Q: A phenylalanine on a strand of UDP-glucose 4-epimerase from Actinomycetes lies against the strands of a 70-residue minibinder.

The target is: MTTVRVRQCAAAVIGATGFIGSRLVAELTSSGHPVARFNQAHPPVVGGRAAPGLCDAEIVLFLAARLSPALAERHPEQIAAERKLLIDVLEVLRRSGRSPVFVLASSGGTVYSPDVWPPYAESALTRPTSAYGRAKLRLERELLDHAAHVRPVILRLSNVYGPGQRPAHGYGVLSHWLDAAARRQPIRVFGDPDVVRDYVHVDDVAGILTTLHRRTADTGLDGIPAVLNVGSGAPTSLNDLLGIVSTVVDRRIEVVREGGRQFDRRGNWLDSSLAHATLGWKAQIGLTDGVRECWRHLLDERAGR

The starting binder is: MKVTYDPDDKSQYFYFKDDEGRNIEAEVNSENQGIVVFRLDDDGKKPNLIEDDDEVEKNLDLLNKLLDEQ

Modelled complex:
């Protein structure tokens, strides 16, 4: 009796131990695919030479994890190091003669011009106003300049959330609010609670990555645009999010408004219809269910302390 | 506690001392509500990211206490 198996497709994941990368690695390895895993301790390029597994990959996923967008202003050397890493990887791939699919995690939350009204389509004007957004757009340009020897796919992610995000790493609102609730501390809201963002579950992000991996193994990516938004497409205010957290958390929550700065009052959420039209992808995890998963995971972690 | 605002990165910065008298800087980004905690050197100039989960949690508790005392 022959068991039907999915075609093996070698992947290289840069940022394999990060928030997104670890979810992707778990999915690919549980499905029996070869995965070369790279991080700071196991770099993909050493002394100008590709580490084992990089040049065998049919798809390379550049998912380098950063601790916080805010760190980009304070540590410009990290920006330069990330760009150098991308260039070094692209150069060894060029010299190898291989033409893998190359996926770059970019930021749909920071690259679009604040003068454009959301939801942002991929055709919207890019004009980042932060060091993080400028750095990400520069990486996009670098990758696109190498399209002669790799097949670029740029994923402009919205605010990725999910189980395992810790406050210690400067991740966004849910990690901080849920941690406060778990520790019976007030949820503190800074600034305008009507600000609107797009929150996409990390497993939905892993889903577009595995879709790209599967397409690479099967038919290739002919006809797939080089730039795709990856977001829920659902505008969610901080007030909406507070309502969701209140529904999910099984204890009394105190909410404290901190006096705050009025930043850009324009919302920021993505039009992901291009990913849907070209890859059949859309976010499938509703925010309430995703937050409930995050809450349960956090309680389990704290119980194991 | 000293509080400043940087319009370039759109973050508020909170400055306080930890239980050992070390200078702490907490950066709060109001767009995503993220909080990052740094230990400053003795001159108060060089931020060093605090990555230890227990140390971060302790400093967030201290920040929370200081905010409550306002």
């Amino acid at each position: 009796m022959t068991t039907v198996r999915v075609r093996q497709c070698a992947a290289a994941v840069i940022g394999a131990t990060g928030f997104i990368g670890s979810r992707l690695v778990a999915e690919l390895t549980s499905s029996g695919h070869p995965v070369a895993r790279f991080n700071q301790a196991h770099p993909p390029v050493v002394g100008g030479r590709a580490a084992p597994g990089l040049c065998d990959a049919e798809i390379v996923l550049f998912l380098a994890a950063r601790l916080s967008p805010a760190l980009a202003e304070r540590h410009p050397e990290q920006i330069a190091a990330e760009r150098k890493l991308l260039i070094d990887v692209l150069e060894v791939l060029r010299r190898s003669g291989r033409s893998p699919v190359f996926v770059l995690a970019s930021s749909g939350g920071t690259v679009y011009s604040p003068d454009v009204w959301p939801p942002y389509a991929e055709s919207a004007l890019t004009r980042p106003t932060s060091a993080y957004g400028r750095a990400k757009l520069r990486l996009e340009r670098e990758l696109l300049d190498h399209a002669a020897h790799v097949r670029p796919v740029i994923l402009r992610l919205s605010n990725v959330y999910g189980p395992g995000q810790r406050p210690a790493h400067g991740y966004g609102v849910l990690s901080h609010w849920l941690d406060a609730a778990a520790r019976r501390q007030p949820i503190r809201v800074f600034g305008d609670p009507d600000v609107v963002r797009d929150y996409v579950h990390v497993d939905d992000v892993a889903g577009i990555l595995t879709t790209l991996h599967r397409r690479t193994a099967d038919t290739g990516l002919d006809g797939i645009p080089a730039v795709l938004n990856v977001g829920s497409g659902a505008p969610t205010s901080l007030n909406d999010l507070l309502g969701i957290v209140s529904t999910v958390v099984d204890r009394r929550i105190e909410v404290v408004r901190e006096g705050g700065r009025q930043f850009d009052r324009r919302g920021n959420w993505l039009d992901s219809s291009l990913a849907h039209a070209t890859l059949g992808w859309k976010a499938q995890i509703g925010l309430t269910d995703g937050v409930r998963e995050c809450w349960r995971h956090l309680l389990d972690e704290r119980a194991g302390r | 506690m000293k509080v400043t605002y940087d319009p370039d990165d759109k973050s508020q910065y909170f400055y306080f001392k930890d239980d050992e008298g070390r200078n702490i800087e907490a950066e709060v980004n109001s767009e995503n509500q993220g909080i990052v905690v740094f230990r400053l050197d003795d001159d108060g100039k060089k931020p060093n990211l605090i990555e230890d989960d227990d140390e971060v949690e302790k400093n967030l508790d201290l920040l929370n206490k200081l905010l409550d005392e306002q």

How are its mutants judged?

A: Each is compared with the incumbent, the best design so far. All structures and binding outcomes here are computed, not measured.

Q: The first mutant has E27V and E31T. Binder E27 rests on target A70, and E31, in a loop, grazes target R197. What happens?

A: The pair is predicted to strengthen binding and becomes the incumbent. V27 has no stable partner, while T31 meets target P69 and hydrogen-bonds to R197 through the backbone. A better-seated loop may explain the gain, though neither mutation is isolated.

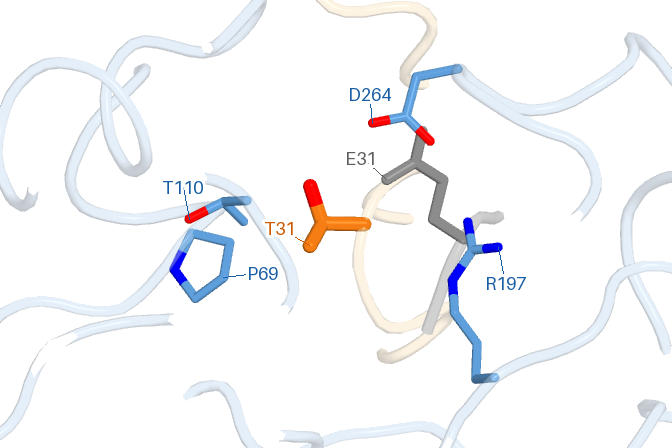
E31T is shown near target P69, T110 and R197, with the old side chain gray, the new one orange and target residues blue. Dashes in these pictures mark polar contacts in a single prediction; only those that persist from model to model count as bonds in the text.

Q: What about N29S and G34T? Binder N29 lies on target P69 and A70, while G34 skims target Y171 to V173.

A: This mutant ranks higher, and both mutations carry forward. S29 only brushes P69, but T34 settles against target G170 and Y171. Threonine suits strands and plausibly fills space that glycine leaves empty.

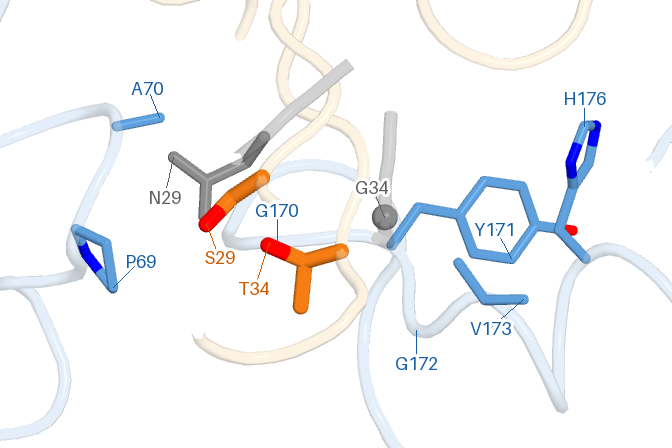
G34T and N29S appear with target P69, A70, G170 and Y171.

Q: And T31D with N64S? Binder T31 has that bond to target R197, and helical N64 bonds to target R188.

A: It ranks far lower. S64 preserves the R188 contacts, but D31 hardly reaches R197, and binder K10 loses its salt bridge to target D264. The loop may shift, though either mutation could be responsible.

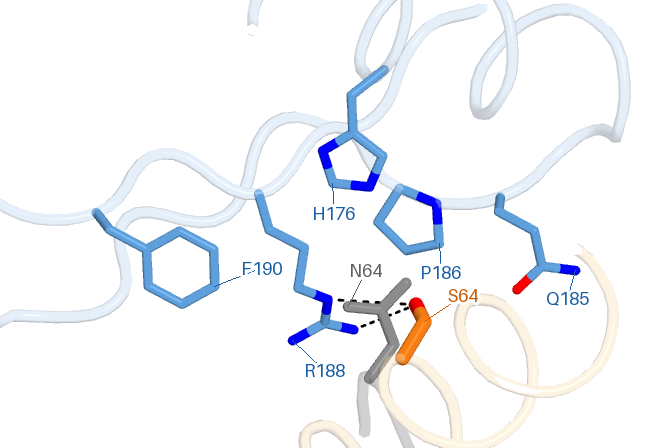
N64S is drawn beside target Q185, R188 and F190.

Q: Suppose T31D comes with N32T instead, where binder N32 leans on target P69?

A: The ranking is about level, so the incumbent stays. T32 keeps P69, while D31 gains a salt bridge to target R197, packing on T110 and a backbone bond to N159. Repulsion from nearby target D264 may offset these gains.

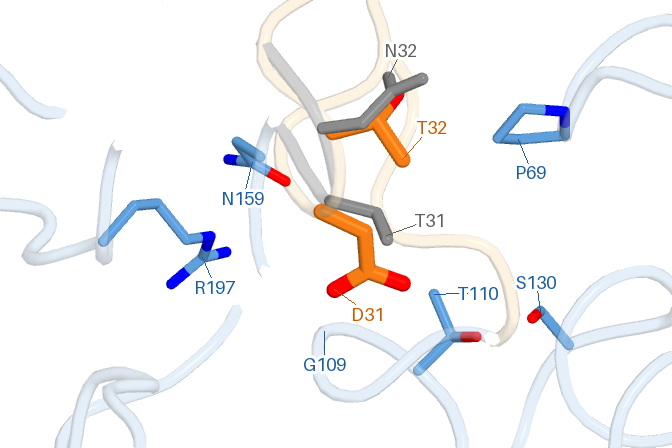
T31D and N32T sit among target P69, T110, N159 and R197.

Q: Next come K10T, Q33L, D52W and V56M. Binder K10 contacts target F263 and D264, and Q33 nestles among target V173, Y199 and L238. Binder D52 grazes target A168, and V56 covers P167 and A168.

A: Together they are predicted to weaken binding greatly. T10 loses the D264 salt bridge, L33 loses Y199, and M56 leaves its patch, although W52 reaches target R166. Any of those losses could matter.

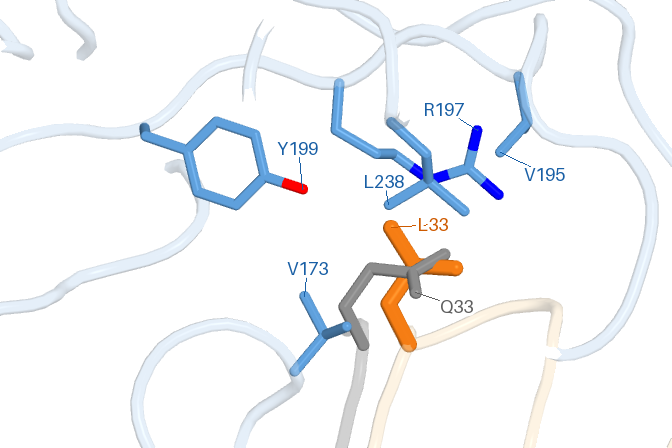
Q33L is shown with target V173, Y199 and L238.

Q: What if T31D and N32T return with S29N and E57I? Binder S29 brushes target P69, and E57 lies on target Y171, near acidic D179.

A: That ranks higher and becomes the incumbent. D31 again pairs with target R197, both D31 and T32 make backbone bonds to target N159, and N29 regains P69. I57 covers target P167 and Y171 without the charge conflict. Since the loop pair alone is neutral, the gain probably needs E57I, S29N or both.

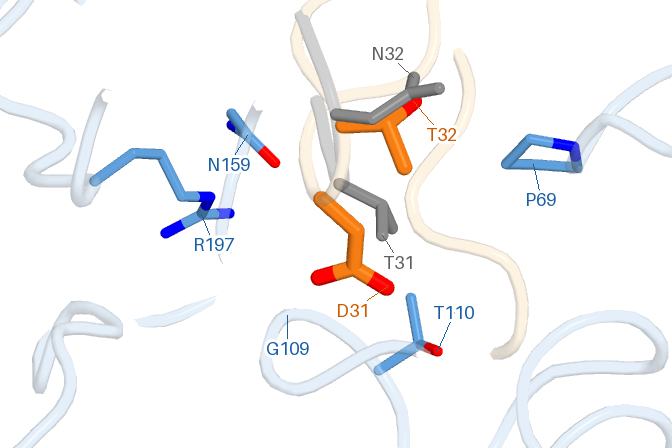
T31D and N32T are seen against target P69, N159 and R197.

Q: How do Q33F and I57D fare? Binder Q33 still touches target V173, Y199 and L238, and I57 has P167 and Y171.

A: Predicted binding weakens sharply. F33 exchanges Y199 for target V195 and R197. D57 hydrogen-bonds to Y171 but gives up the packing and puts a negative charge back beside target D179, a likely cost.

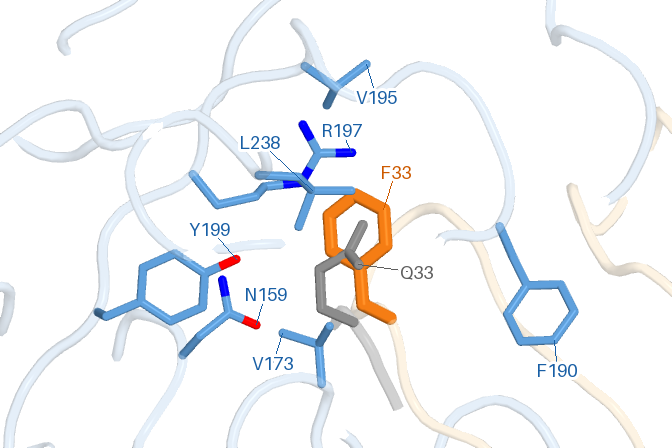
Q33F appears among target V173, V195, R197 and Y199.

Q: Consider K10I, V27F, N29M and D68W. Binder K10 and D68 form salt bridges with target D264 and R188, while V27 and N29 touch target A70 and P69.

A: This mutant falls far below the incumbent. F27 moves to target R74, M29 adds E73, W68 finds E254 and V256, and I10 has no lasting contact. The new packing apparently cannot replace the lost charge pairs.

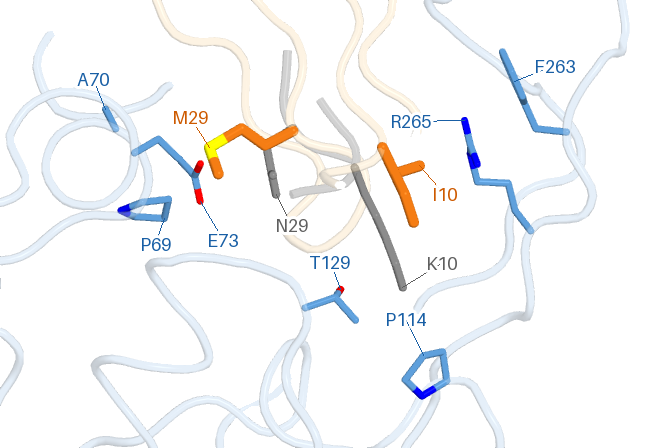
K10I and N29M are drawn with target P69, E73 and F263.

Q: What of D31Q, F38M, P47V and D52W? Binder D31 pairs with target R197, and F38 spans target A70, L71 and R74. Binder P47 meets target R74 and H75, and D52 skims A168.

A: They rank lower. Q31 hydrogen-bonds to target S130 but lacks the salt bridge, and M38 retains only A70. V47 and W52 change little, so the losses at 31 and 38 are the likelier causes.

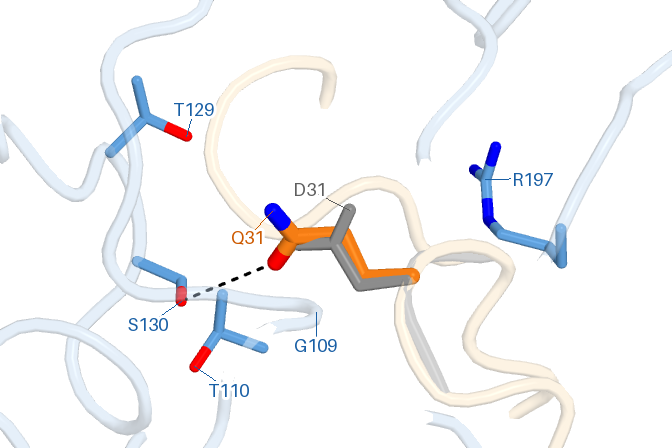
D31Q is shown near target T110, S130 and R197.

Q: And D31H with V56I, given binder D31's link to target R197 and V56's hold on target P167 and A168?

A: Binding is predicted to be much weaker. H31 keeps the backbone bonds without the salt bridge. I56 keeps its partners, but neighbouring binder I57 comes off target P167 and Y171. Lost charge and a nudged helix may both contribute.

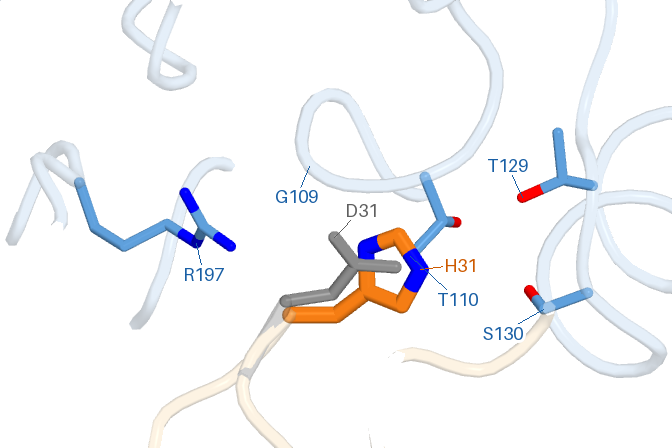
D31H lies beside target T110, S130 and R197.

Q: How about P47A and L49I? Binder P47 contacts target R74 and H75, while L49 scarcely reaches target A168.

A: The ranking hardly moves, and neither is kept. A47 makes the same contacts, suggesting that the proline ring is dispensable. I49 picks up target L71 and H169 with no evident benefit.

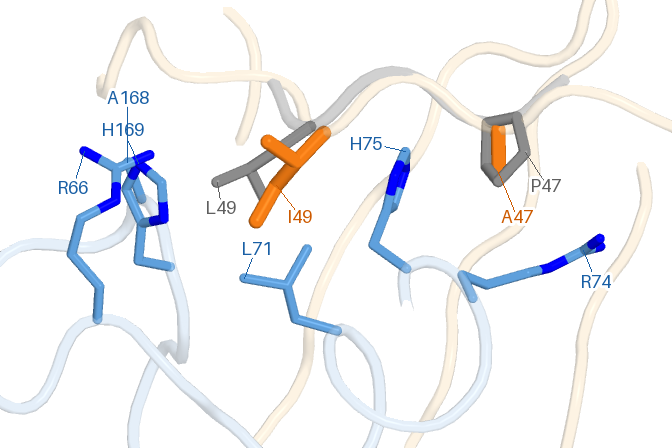
P47A and L49I appear with target L71, R74, H75 and H169.

Q: Take T34G and L60F. Binder T34 sits on target G170 and Y171, and L60 on target Y171 and H176.

A: The mutant ranks much lower. F60 has the same partners as leucine, whereas G34 loses threonine's packing. This fits the earlier gain with G34T, although the larger ring at 60 might also hurt.

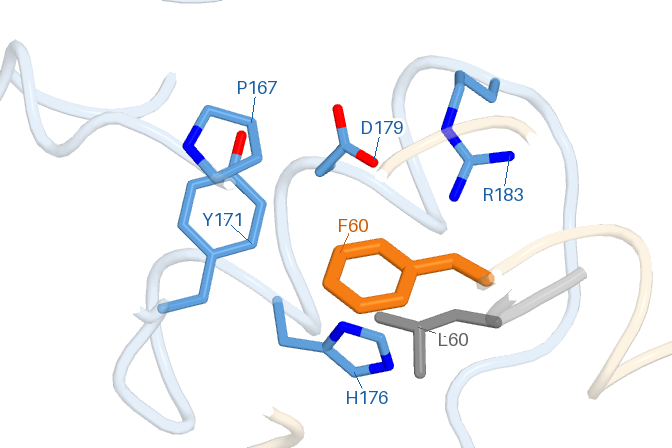
L60F is drawn near target Y171, H176 and D179.

Q: What do E51D and L67D do? Binder E51 brushes target R166 and A168, and L67 lies across target R188, F190 and E258.

A: Predicted binding is essentially unchanged, and the incumbent stands. D51 meets target H169, while D67 lets go of the target. The helix end may matter little, or gains elsewhere may compensate.

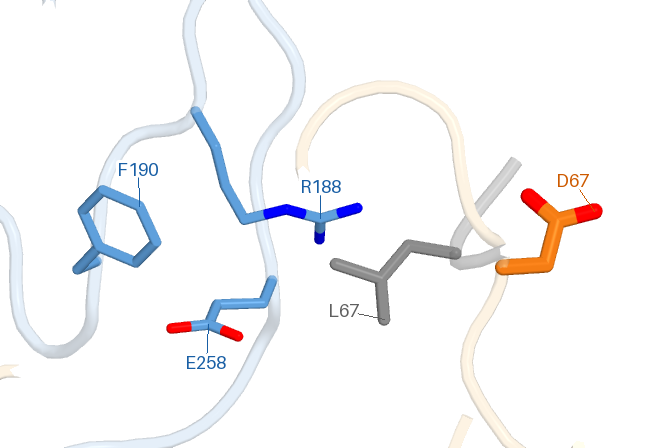
L67D is shown with target R188, F190 and E258.

Q: Now K10I, E25W, T34L and V56Y? Binder K10 and E25 pair with target D264 and R74, while T34 and V56 line the target loop from P167 to Y171.

A: The rank drops steeply. Both salt bridges vanish, though I10 still touches target F263 and W25 rests on R74. L34 adds target G172, and Y56 bonds to target H176. Lost charge pairing or extra bulk along that loop could be the cause.

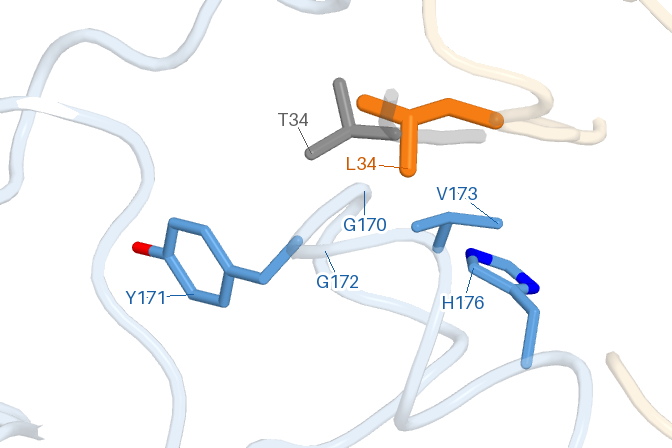
T34L sits by target G170, Y171 and G172.

Q: What follows from D6E, S11V, I35L and D52P? Binder D6 is near target E73, and S11 and D52 graze target F263 and A168. Binder I35 touches target H176 and bonds backbone to backbone with Y171.

A: It ranks far lower, with no reliable placement on the target, so contacts cannot explain it. Leucine favors strands less than isoleucine and proline constrains loops, but these are only guesses at a cause.

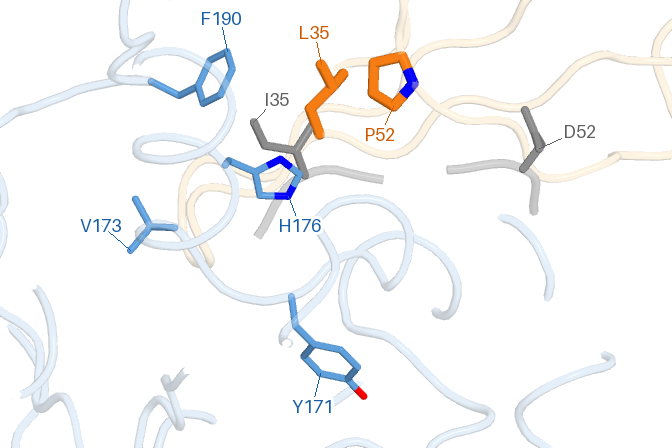
I35L and D52P are shown with target Y171, V173 and H176.

Q: And N29I with D52M? Binder N29 rests on target P69, and D52 has only its faint touch on target A168.

A: A large weakening is predicted, and the binder's position is too uncertain to read contacts from. Asparagine might help shape the adjoining loop, though serine is tolerated there earlier.

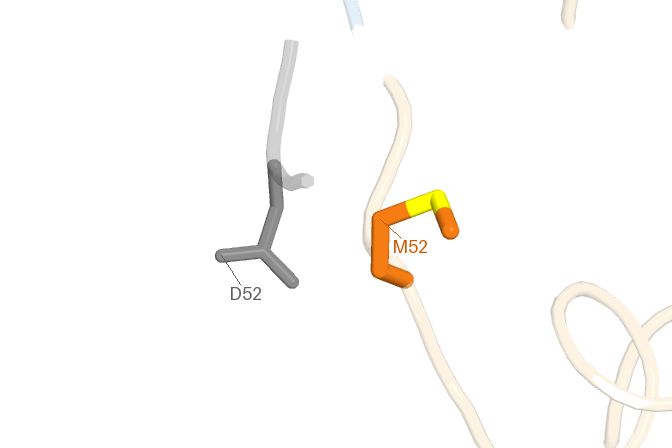
D52M is laid onto the incumbent's pose, with no target residue near enough to draw.

Q: What about T32I and L60K? Binder T32 contacts target P69 and N159, and L60 lies against target Y171 and H176.

A: This pair ranks far beneath the incumbent. I32 loses P69 and the N159 bond, and binder S30 loses its bonds to target R197. K60 bonds to H176 but leaves Y171. A displaced loop and a charge on a nonpolar patch are both plausible reasons.

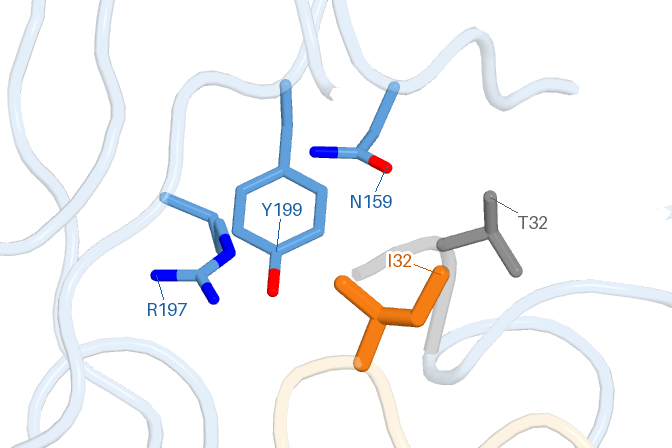
T32I appears near target N159, R197 and Y199, with the old binder laid onto the new pose.

Q: Which design is best overall?

A: The sixth mutant, which ranks far above the start and has a confidently predicted interface. It carries E27V, E31D, N32T, G34T and E57I, with N29 restored.

Its sequence is: MKVTYDPDDKSQYFYFKDDEGRNIEAVVNSDTQTIVVFRLDDDGKKPNLIEDDDEVIKNLDLLNKLLDEQ

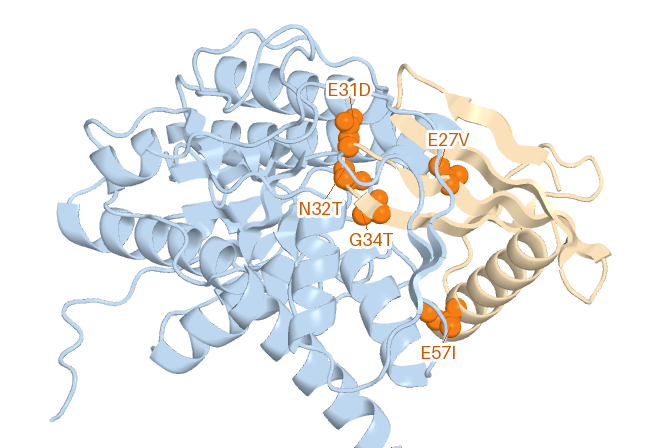
The whole final complex shows the target pale blue, the binder pale orange and side chains that differ from the start as orange spheres.

Q: What does this target want from a binder?

A: The predictions favor a compact, polar binder loop at 30 to 32, bonded to target R197 and N159. Aspartate suits 31 in the company of T32, N29 and I57, but is no gain in every setting. The following binder strand runs along target G170 to V173, with backbone bonds from Q33 and I35 and a modest side chain, threonine, at 34.

On the binder helix, they favor aliphatic V56, I57 and L60 over target P167, A168, Y171 and H176. Binder F14 and V28 cover target F190, and binder F38 covers A70 and L71. Around these, binder K10, E25, D53, D61 and D68 complement the charges of target D264, R74, R166, R183 and R188, respectively.

Binder positions 47, 49, 51 and 67 look tolerant. The predictions disfavor an acid beside target D179, trading salt bridges for nonpolar contacts, and hydrophobic replacements at binder 32 or 33 or extra bulk at 56. Because the mutations come in groups, each of these preferences remains an inference.